The binder covers a face of an antibiotic biosynthesis monooxygenase from the Terrabacteria group, where helices rich in charged residues lie beside an exposed strand. It is a nanobody, numbered sequentially along its chain rather than by an antibody scheme. All structures here, and all verdicts on whether binding rises, falls or holds, are computed rather than measured.

Target: MGYVLAVEWTAKAGQGDRIAEIQREFAPLARQEPGCRKFFVSRSGDDPDVFFLYEEYDDEAAFDAHLETPHFDRLIRGAALDLLAGSQKAIYEPLD

Starting nanobody: QVQLVESGGGLVQAGGSLRLSCAASRRINLFNYMAWFRQAPGKEREFVAKIDFIAGTTTYGDSVKGRFTISRDKGKNTVYLQMDSLKPEDTAVYYCAASNNLNEDIDEDDIQYWGQGTQVTVSS

Here is the predicted structure of the unmutated complex.
Amino acid sequence: MGYVLAVEWTAKAGQGDRIAEIQREFAPLARQEPGCRKFFVSRSGDDPDVFFLYEEYDDEAAFDAHLETPHFDRLIRGAALDLLAGSQKAIYEPLD
Amino acid sequence: QVQLVESGGGLVQAGGSLRLSCAASRRINLFNYMAWFRQAPGKEREFVAKIDFIAGTTTYGDSVKGRFTISRDKGKNTVYLQMDSLKPEDTAVYYCAASNNLNEDIDEDDIQYWGQGTQVTVSS
């Protein structure tokens, strides 16, 4: 009944502040998407270049739509991806 | 459970063309990228092509650049490899692969899902 992503971003060394700025702009836009239930970004307390993202969508199609938004193109494809050393994601089902 | 199923392999004469398909059991936008690898008898598996769904880019191995094209079918769970100007040295088992990792280098260790492979044989 829902579609959850747990995502870890690792910024290139020293780029964490720029990633944080991008995500502060991106996250409110993501949360306004009709199919986005939750979008939270947290920065690691142990490593300032590491971030955790919790994303929840109505279904897989809502996640596909998220990837097609103008703000995804501008902020993620056009900015954040160049600053990342890596990322990993895992898919979950909400239990509630 | 993610499953990847290749099809379209076969026997073709040198200079010919084949189109491979890889059907995923899930929407392909769930992956960060999909890729094709190949392995000839007695050789190590080598990278052929990558389509990156997050960045929206494609990448090719040097030996196939300009001859092979990786693409996706919009609205479906399928990735294709169009292989043109085939040579006998392209003979191999071709594997579809998918990953949720985002790395600049193509590494088999980043691959989380592999297909069973499909044989391509190019005769002279």
């Amino acid at each position: 009944m829902g579609y959850v992503l747990a995502v870890e971003w690792t910024a290139k060394a020293g780029q964490g502040d720029r990633i944080a700025e991008i995500q502060r702009e991106f996250a409110p836009l993501a949360r306004q998407e009709p199919g986005c239930r939750k979008f939270f970004v947290s920065r690691s307390g142990d490593d300032p270049d590491v971030f955790f993202l919790y994303e929840e969508y109505d279904d897989e199609a809502a996640f596909d739509a998220h990837l097609e938004t103008p703000h995804f193109d501008r902020l993620i494809r056009g900015a954040a991806l160049d600053l990342l050393a890596g990322s990993q994601k895992a898919i979950y089902e909400p239990l509630d | 459970q993610v499953q990847l199923v290749e099809s379209g392999g076969g026997l073709v004469q040198a200079g010919g063309s084949l189109r491979l398909s890889c059907a995923a059991s899930r929407r392909i936008n769930l992956f960060n990228y999909m890729a094709w690898f190949r392995q000839a008898p007695g050789k190590e598996r080598e990278f052929v092509a990558k389509i990156d769904f997050i960045a929206g880019t494609t990448t090719y191995g040097d030996s196939v650049k300009g001859r092979f094209t990786i693409s996706r079918d919009k609205g479906k769970n399928t990735v294709y490899l169009q292989m043109d100007s085939l040579k006998p040295e392209d003979t191999a088992v071709y594997y579809c692969a998918a990953s949720n990792n985002l790395n600049e280098d193509i590494d088999e260790d980043d691959i989380q899902y592999w297909g069973q492979g499909t044989q391509v044989t190019v005769s002279s």

At the outset, CDR1 meets the target's acidic E60 and D64 and reaches K89 on the strand. CDR2 lies against target R77 and L81, while CDR3 follows the strand at S87 and K89 and pairs with K12. Every mutation is made on the working design, the best nanobody so far.

Would N101D+L102I, in CDR3, be a step backward? No, the prediction is more like standing still. Position 101 only grazes target S87 and Q88 either way. Isoleucine gives up leucine's packing against S87 but keeps the hydrogen bond between their backbones, which needs no particular side chain. The starting design stays.

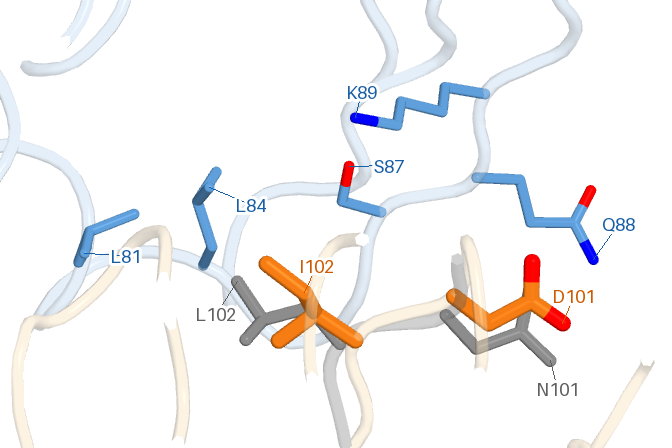
N101D+L102I near target S87, Q88 and K89, with old side chains gray, new ones orange and target residues blue. Throughout, dashed lines are the polar contacts of just the one model drawn; the text counts only contacts that most of the models share.

Is D105S, also in CDR3, an improvement or a regression? Neither; it is predicted to perform on par and is set aside. Both residues lack a lasting contact with the target, which probably explains why the charge matters little.

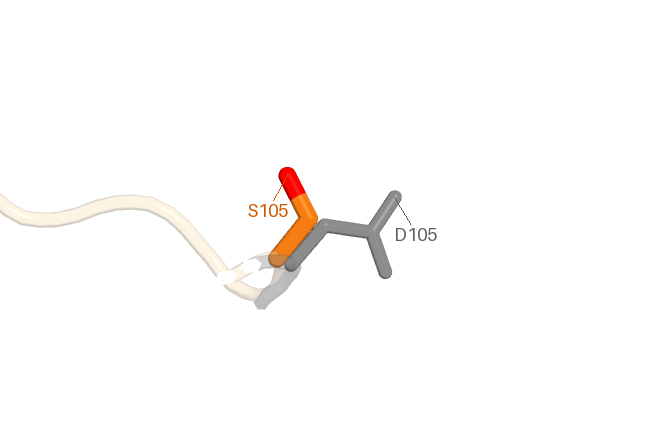
D105S, with no target residue close enough to draw.

Which word fits the binding of L102W, stronger or weaker? Stronger, by prediction. Tryptophan keeps the backbone bond to target S87 and trades packing there for L84 and G86, while binder N100 gains a backbone bond to K89. The broad ring plausibly covers surface that leucine and isoleucine miss. L102W enters the working design.

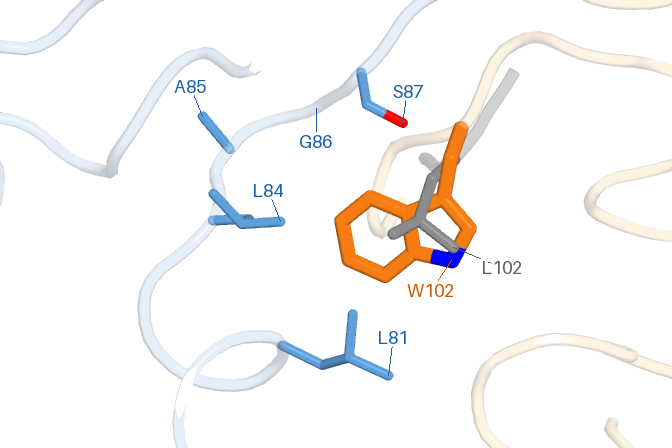
L102W beside target L84, A85, G86 and S87.

Would A55P+N100Y set the binder back? Yes, predicted binding worsens, and the pair is dropped. Proline in CDR2 settles against target L81, which alanine only brushed, and tyrosine in CDR3 adds I91 to its K89 contacts. However, binder I54 loses its backbone bond to R77. Rigid proline may distort that loop, though either mutation could be responsible.

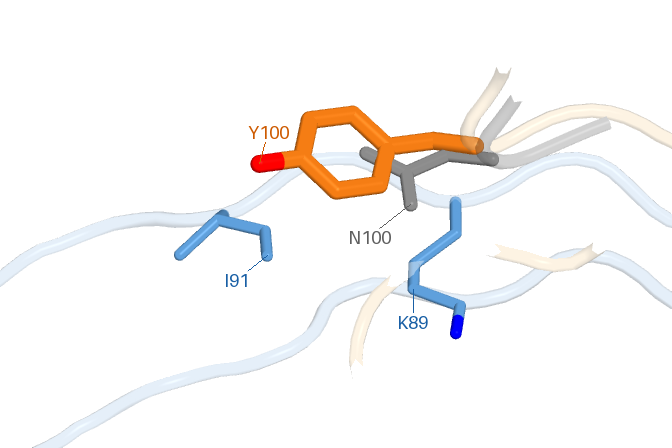
N100Y beside target K89 and I91.

Does N29S+G56R bring an improvement or a regression? A predicted improvement, and both are kept. In CDR1, serine preserves the hydrogen bond to target D64 while shedding packing against D64 and L67. In CDR2, arginine replaces a glycine with little contact, forms a salt bridge with E68 and lies along R77. The bridge may outweigh repulsion between the arginines, but neither mutation is tested alone.

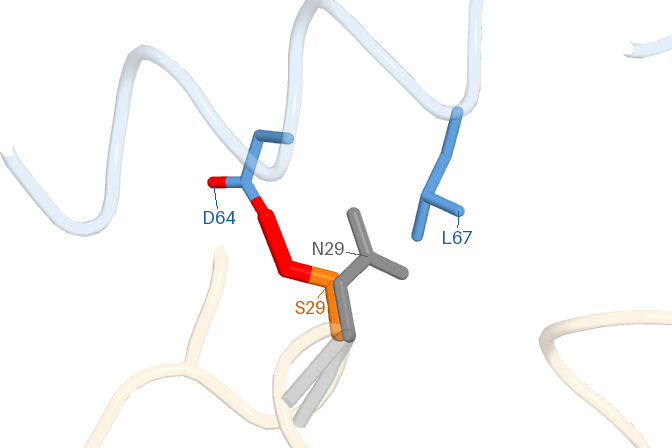
N29S beside target D64 and L67.

Stronger or weaker for R27F+S29N+A55E? Weaker in the model, so the working design stands. Phenylalanine in CDR1 rests against target E60 and D64 but cannot make arginine's salt bridge to D64. Asparagine regains L67, and glutamate reaches L81. Putting a greasy ring against acids is a plausible cost.

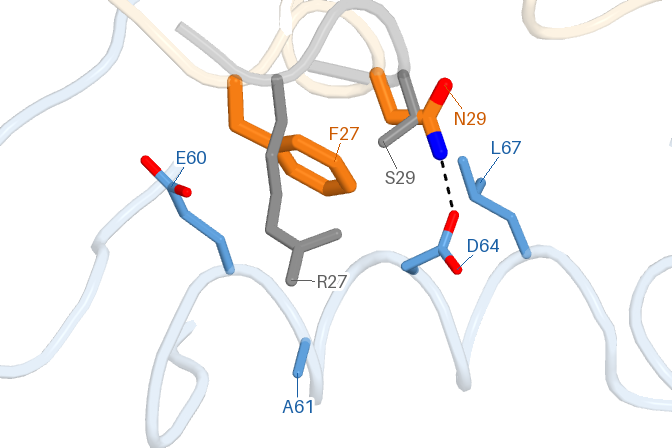
R27F+S29N near target E60, A61, D64 and L67.

Would F53D+R56S, in CDR2, be a step backward? Yes, a large predicted one, and it is discarded. Aspartate makes a backbone bond to target R77, which phenylalanine hardly contacted. Serine stays against R77 but loses the E68 salt bridge, and binder I54 leaves F72. Both a charge pair and a hydrophobic contact disappear, which may explain the size of the drop.

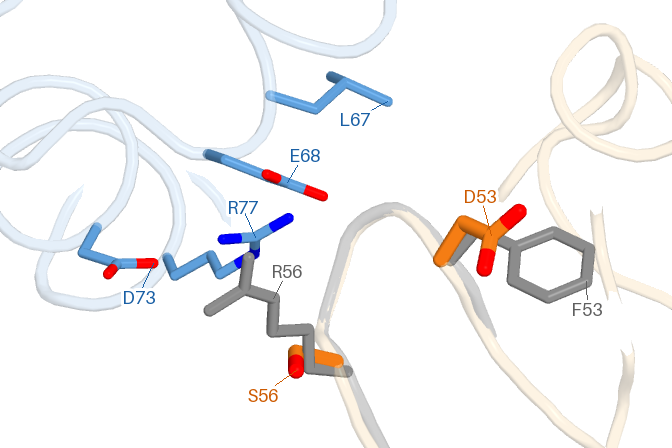
F53D+R56S near target L67, E68, D73 and R77.

Is L30V+I54L an improvement or a regression? Neither; computed binding is comparable, and the working design is unchanged. Valine in CDR1 loses target Y3 but retains E60 and the backbone bond to K89. Leucine in CDR2 loses L67 but retains F72, L81 and the bond to R77. These similar side chains apparently preserve enough of the fit.

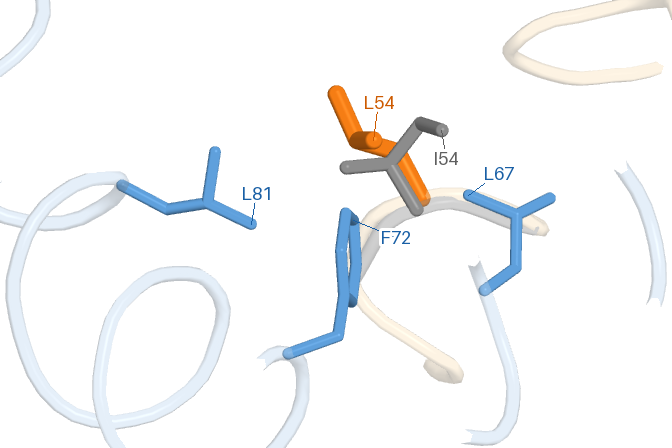
I54L among target L67, F72 and L81.

Should F53Y+I54Y+R56H bind more strongly or more weakly? More weakly, the prediction says, and none is kept. Binder Y53 gains a backbone bond to target R77, Y54 exchanges L67 packing for a hydrogen bond to W9, and H56 hydrogen-bonds to R77. These additions may not repay the loss of arginine's salt bridge to E68.

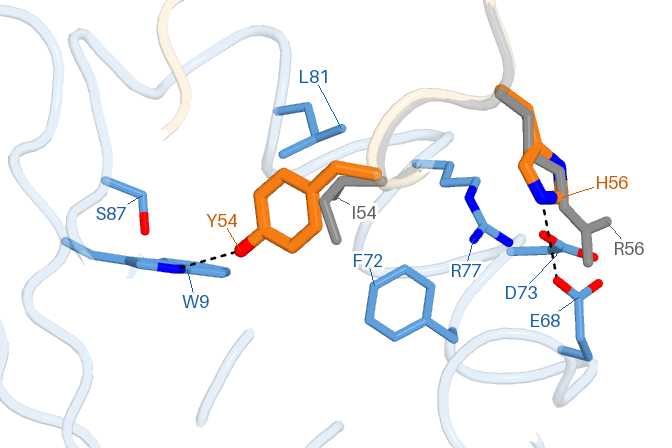
I54Y+R56H near target W9, E68, F72, R77 and L81.

Would L30Y+A55R cost the binder ground? No, it is a predicted step forward, and both carry on. Tyrosine keeps the backbone bond to target K89 and shifts from Y3 and E60 to I91, a hydrophobic partner suited to its ring. Arginine lies against L81 as binder I54 leaves it, and W102 adds A85. The two mutations share the credit.

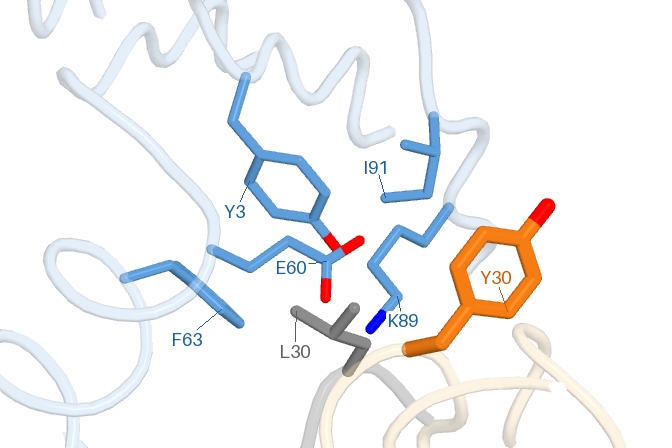
L30Y among target Y3, E60, K89 and I91.

Improvement or regression for S29V+F31Q, in CDR1? A predicted regression, so it is left behind. Valine has no hydroxyl for target D64, and serine's backbone bond to K89 goes too. Glutamine loses phenylalanine's faint touch on K89. Binder R27 also lets go of E60, and N100 loses its backbone bond to K89, suggesting a wider disturbance.

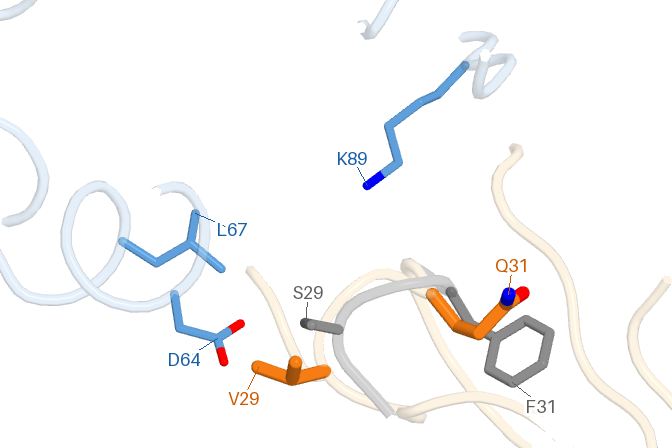
S29V+F31Q near target D64, L67 and K89.

Does Y30H+R55F+R56S make binding stronger or weaker? Far weaker, as modelled, and it is rejected. Histidine keeps tyrosine's contacts with target K89 and I91, and phenylalanine extends from L81 to I76 and L84. Serine hydrogen-bonds to R77 but gives up E68. That salt bridge is again a likely cost, although R56S is never isolated.

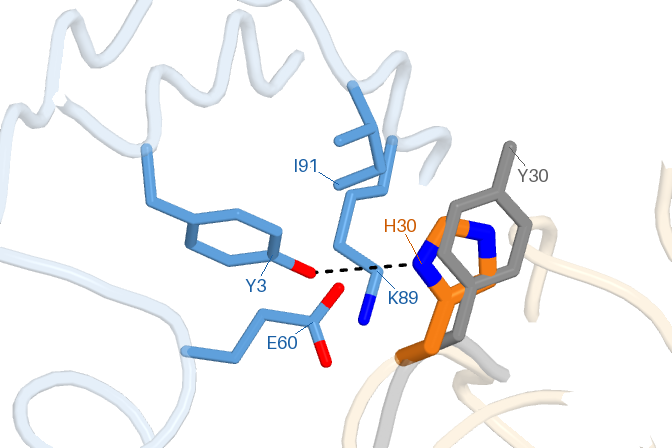
Y30H near target Y3, E60, K89 and I91.

Would Y30R+F31L be a step backward? Yes, binding is expected to worsen, and the working design remains. Arginine gains a salt bridge with target E60 and contact with Y3 but abandons I91, while leucine stays marginal at K89. Binder N100 loses its backbone bond to K89. The new charge pair seems not to compensate for a looser hold on the strand.

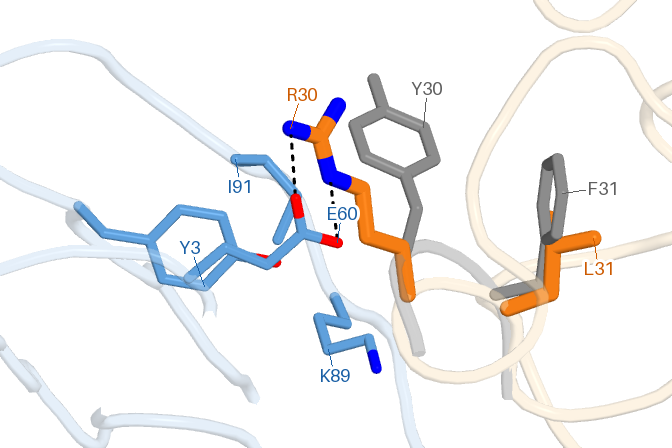
Y30R+F31L near target Y3, E60, K89 and I91.

Is Y30W an improvement or a regression? Neither; it is predicted to be level, so tyrosine stays. Tryptophan keeps target I91 and the K89 bond and adds Y3, while binder R27 loses its salt bridge with E60. Gain and loss may cancel.

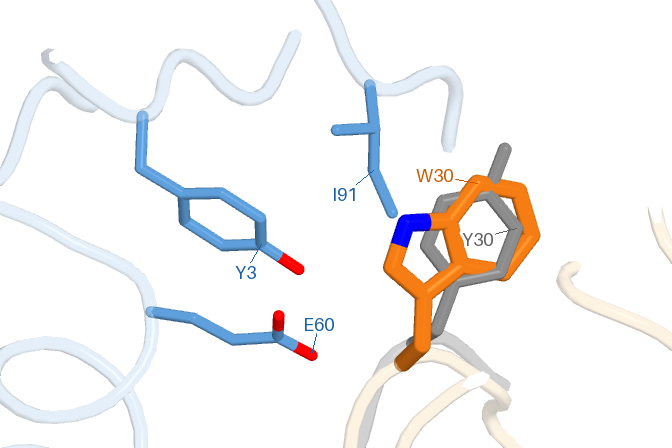
Y30W beside target Y3, E60 and I91.

Stronger or weaker for N100L+D105S+D110L, all in CDR3? Stronger, by computation, and all are adopted. Leucine at 100 rests against target K89, whose long side chain offers a nonpolar surface. Its backbone bond there is lost, as is binder N32's hydrogen bond, but N101 now bonds to the K89 backbone. Positions 105 and 110 make no stable target contact before or after. D105S alone changed little earlier, pointing toward the leucines, but the contacts do not settle the cause.

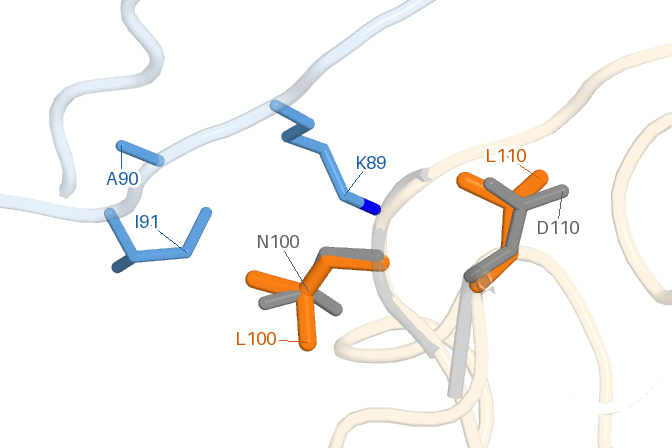
N100L+D110L, with target K89, A90 and I91.

Would R27T+R55Y set the binder back? Yes, predicted binding falls, and neither is kept. Threonine hydrogen-bonds to target E60 but forfeits the D64 salt bridge. Tyrosine keeps L81 and adds I76 and a hydrogen bond to S87. As with R27F, the lost charge pair is a reasonable suspect.

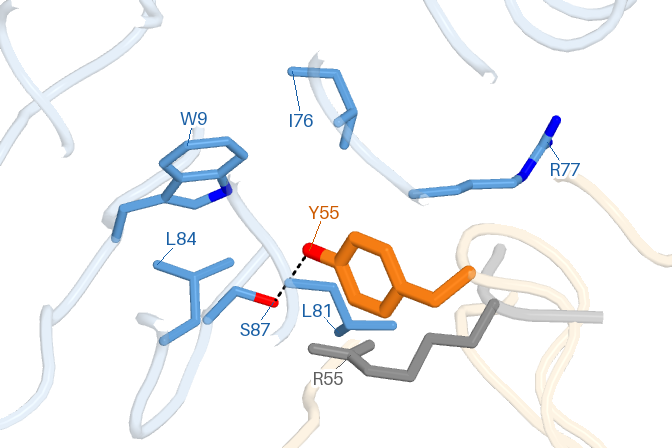
R55Y near target I76, L81, L84 and S87.

The best design overall carries N29S+L30Y+A55R+G56R+N100L+W102's parent mutation L102W, together with D105S+D110L. It is predicted to bind far better than the start, with a confidently modelled interface.

Final nanobody: QVQLVESGGGLVQAGGSLRLSCAASRRISYFNYMAWFRQAPGKEREFVAKIDFIRRTTTYGDSVKGRFTISRDKGKNTVYLQMDSLKPEDTAVYYCAASLNWNESIDEDLIQYWGQGTQVTVSS

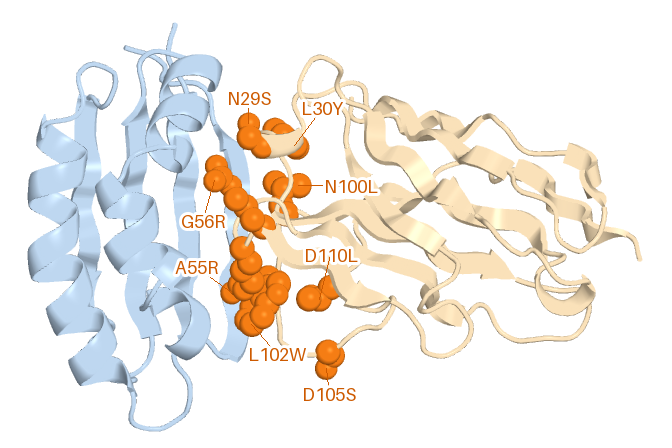
The final complex, with the target pale blue, the binder pale orange and side chains that differ from the start as orange spheres.

So what does this target want? Along its helices, the predictions favor binder arginines at 26, 27 and 56, facing target E60, D64 and E68, and a small hydrogen-bonding residue at 29 for D64. They favor an aliphatic side chain at 54 against F72, and accommodate arginine at 55 against L81.

Along the strand, they favor tryptophan at 102 over target L84 to G86, tyrosine or tryptophan at 30 against I91, and backbone hydrogen bonds to S87 and K89. Leucine at 100 fits against K89, and binder E104 pairs with K12 nearby.

The main thing to avoid is trading away R27 or R56 for extra packing or hydrogen bonds. Every candidate that replaces either is predicted to bind worse, though each also carries other mutations.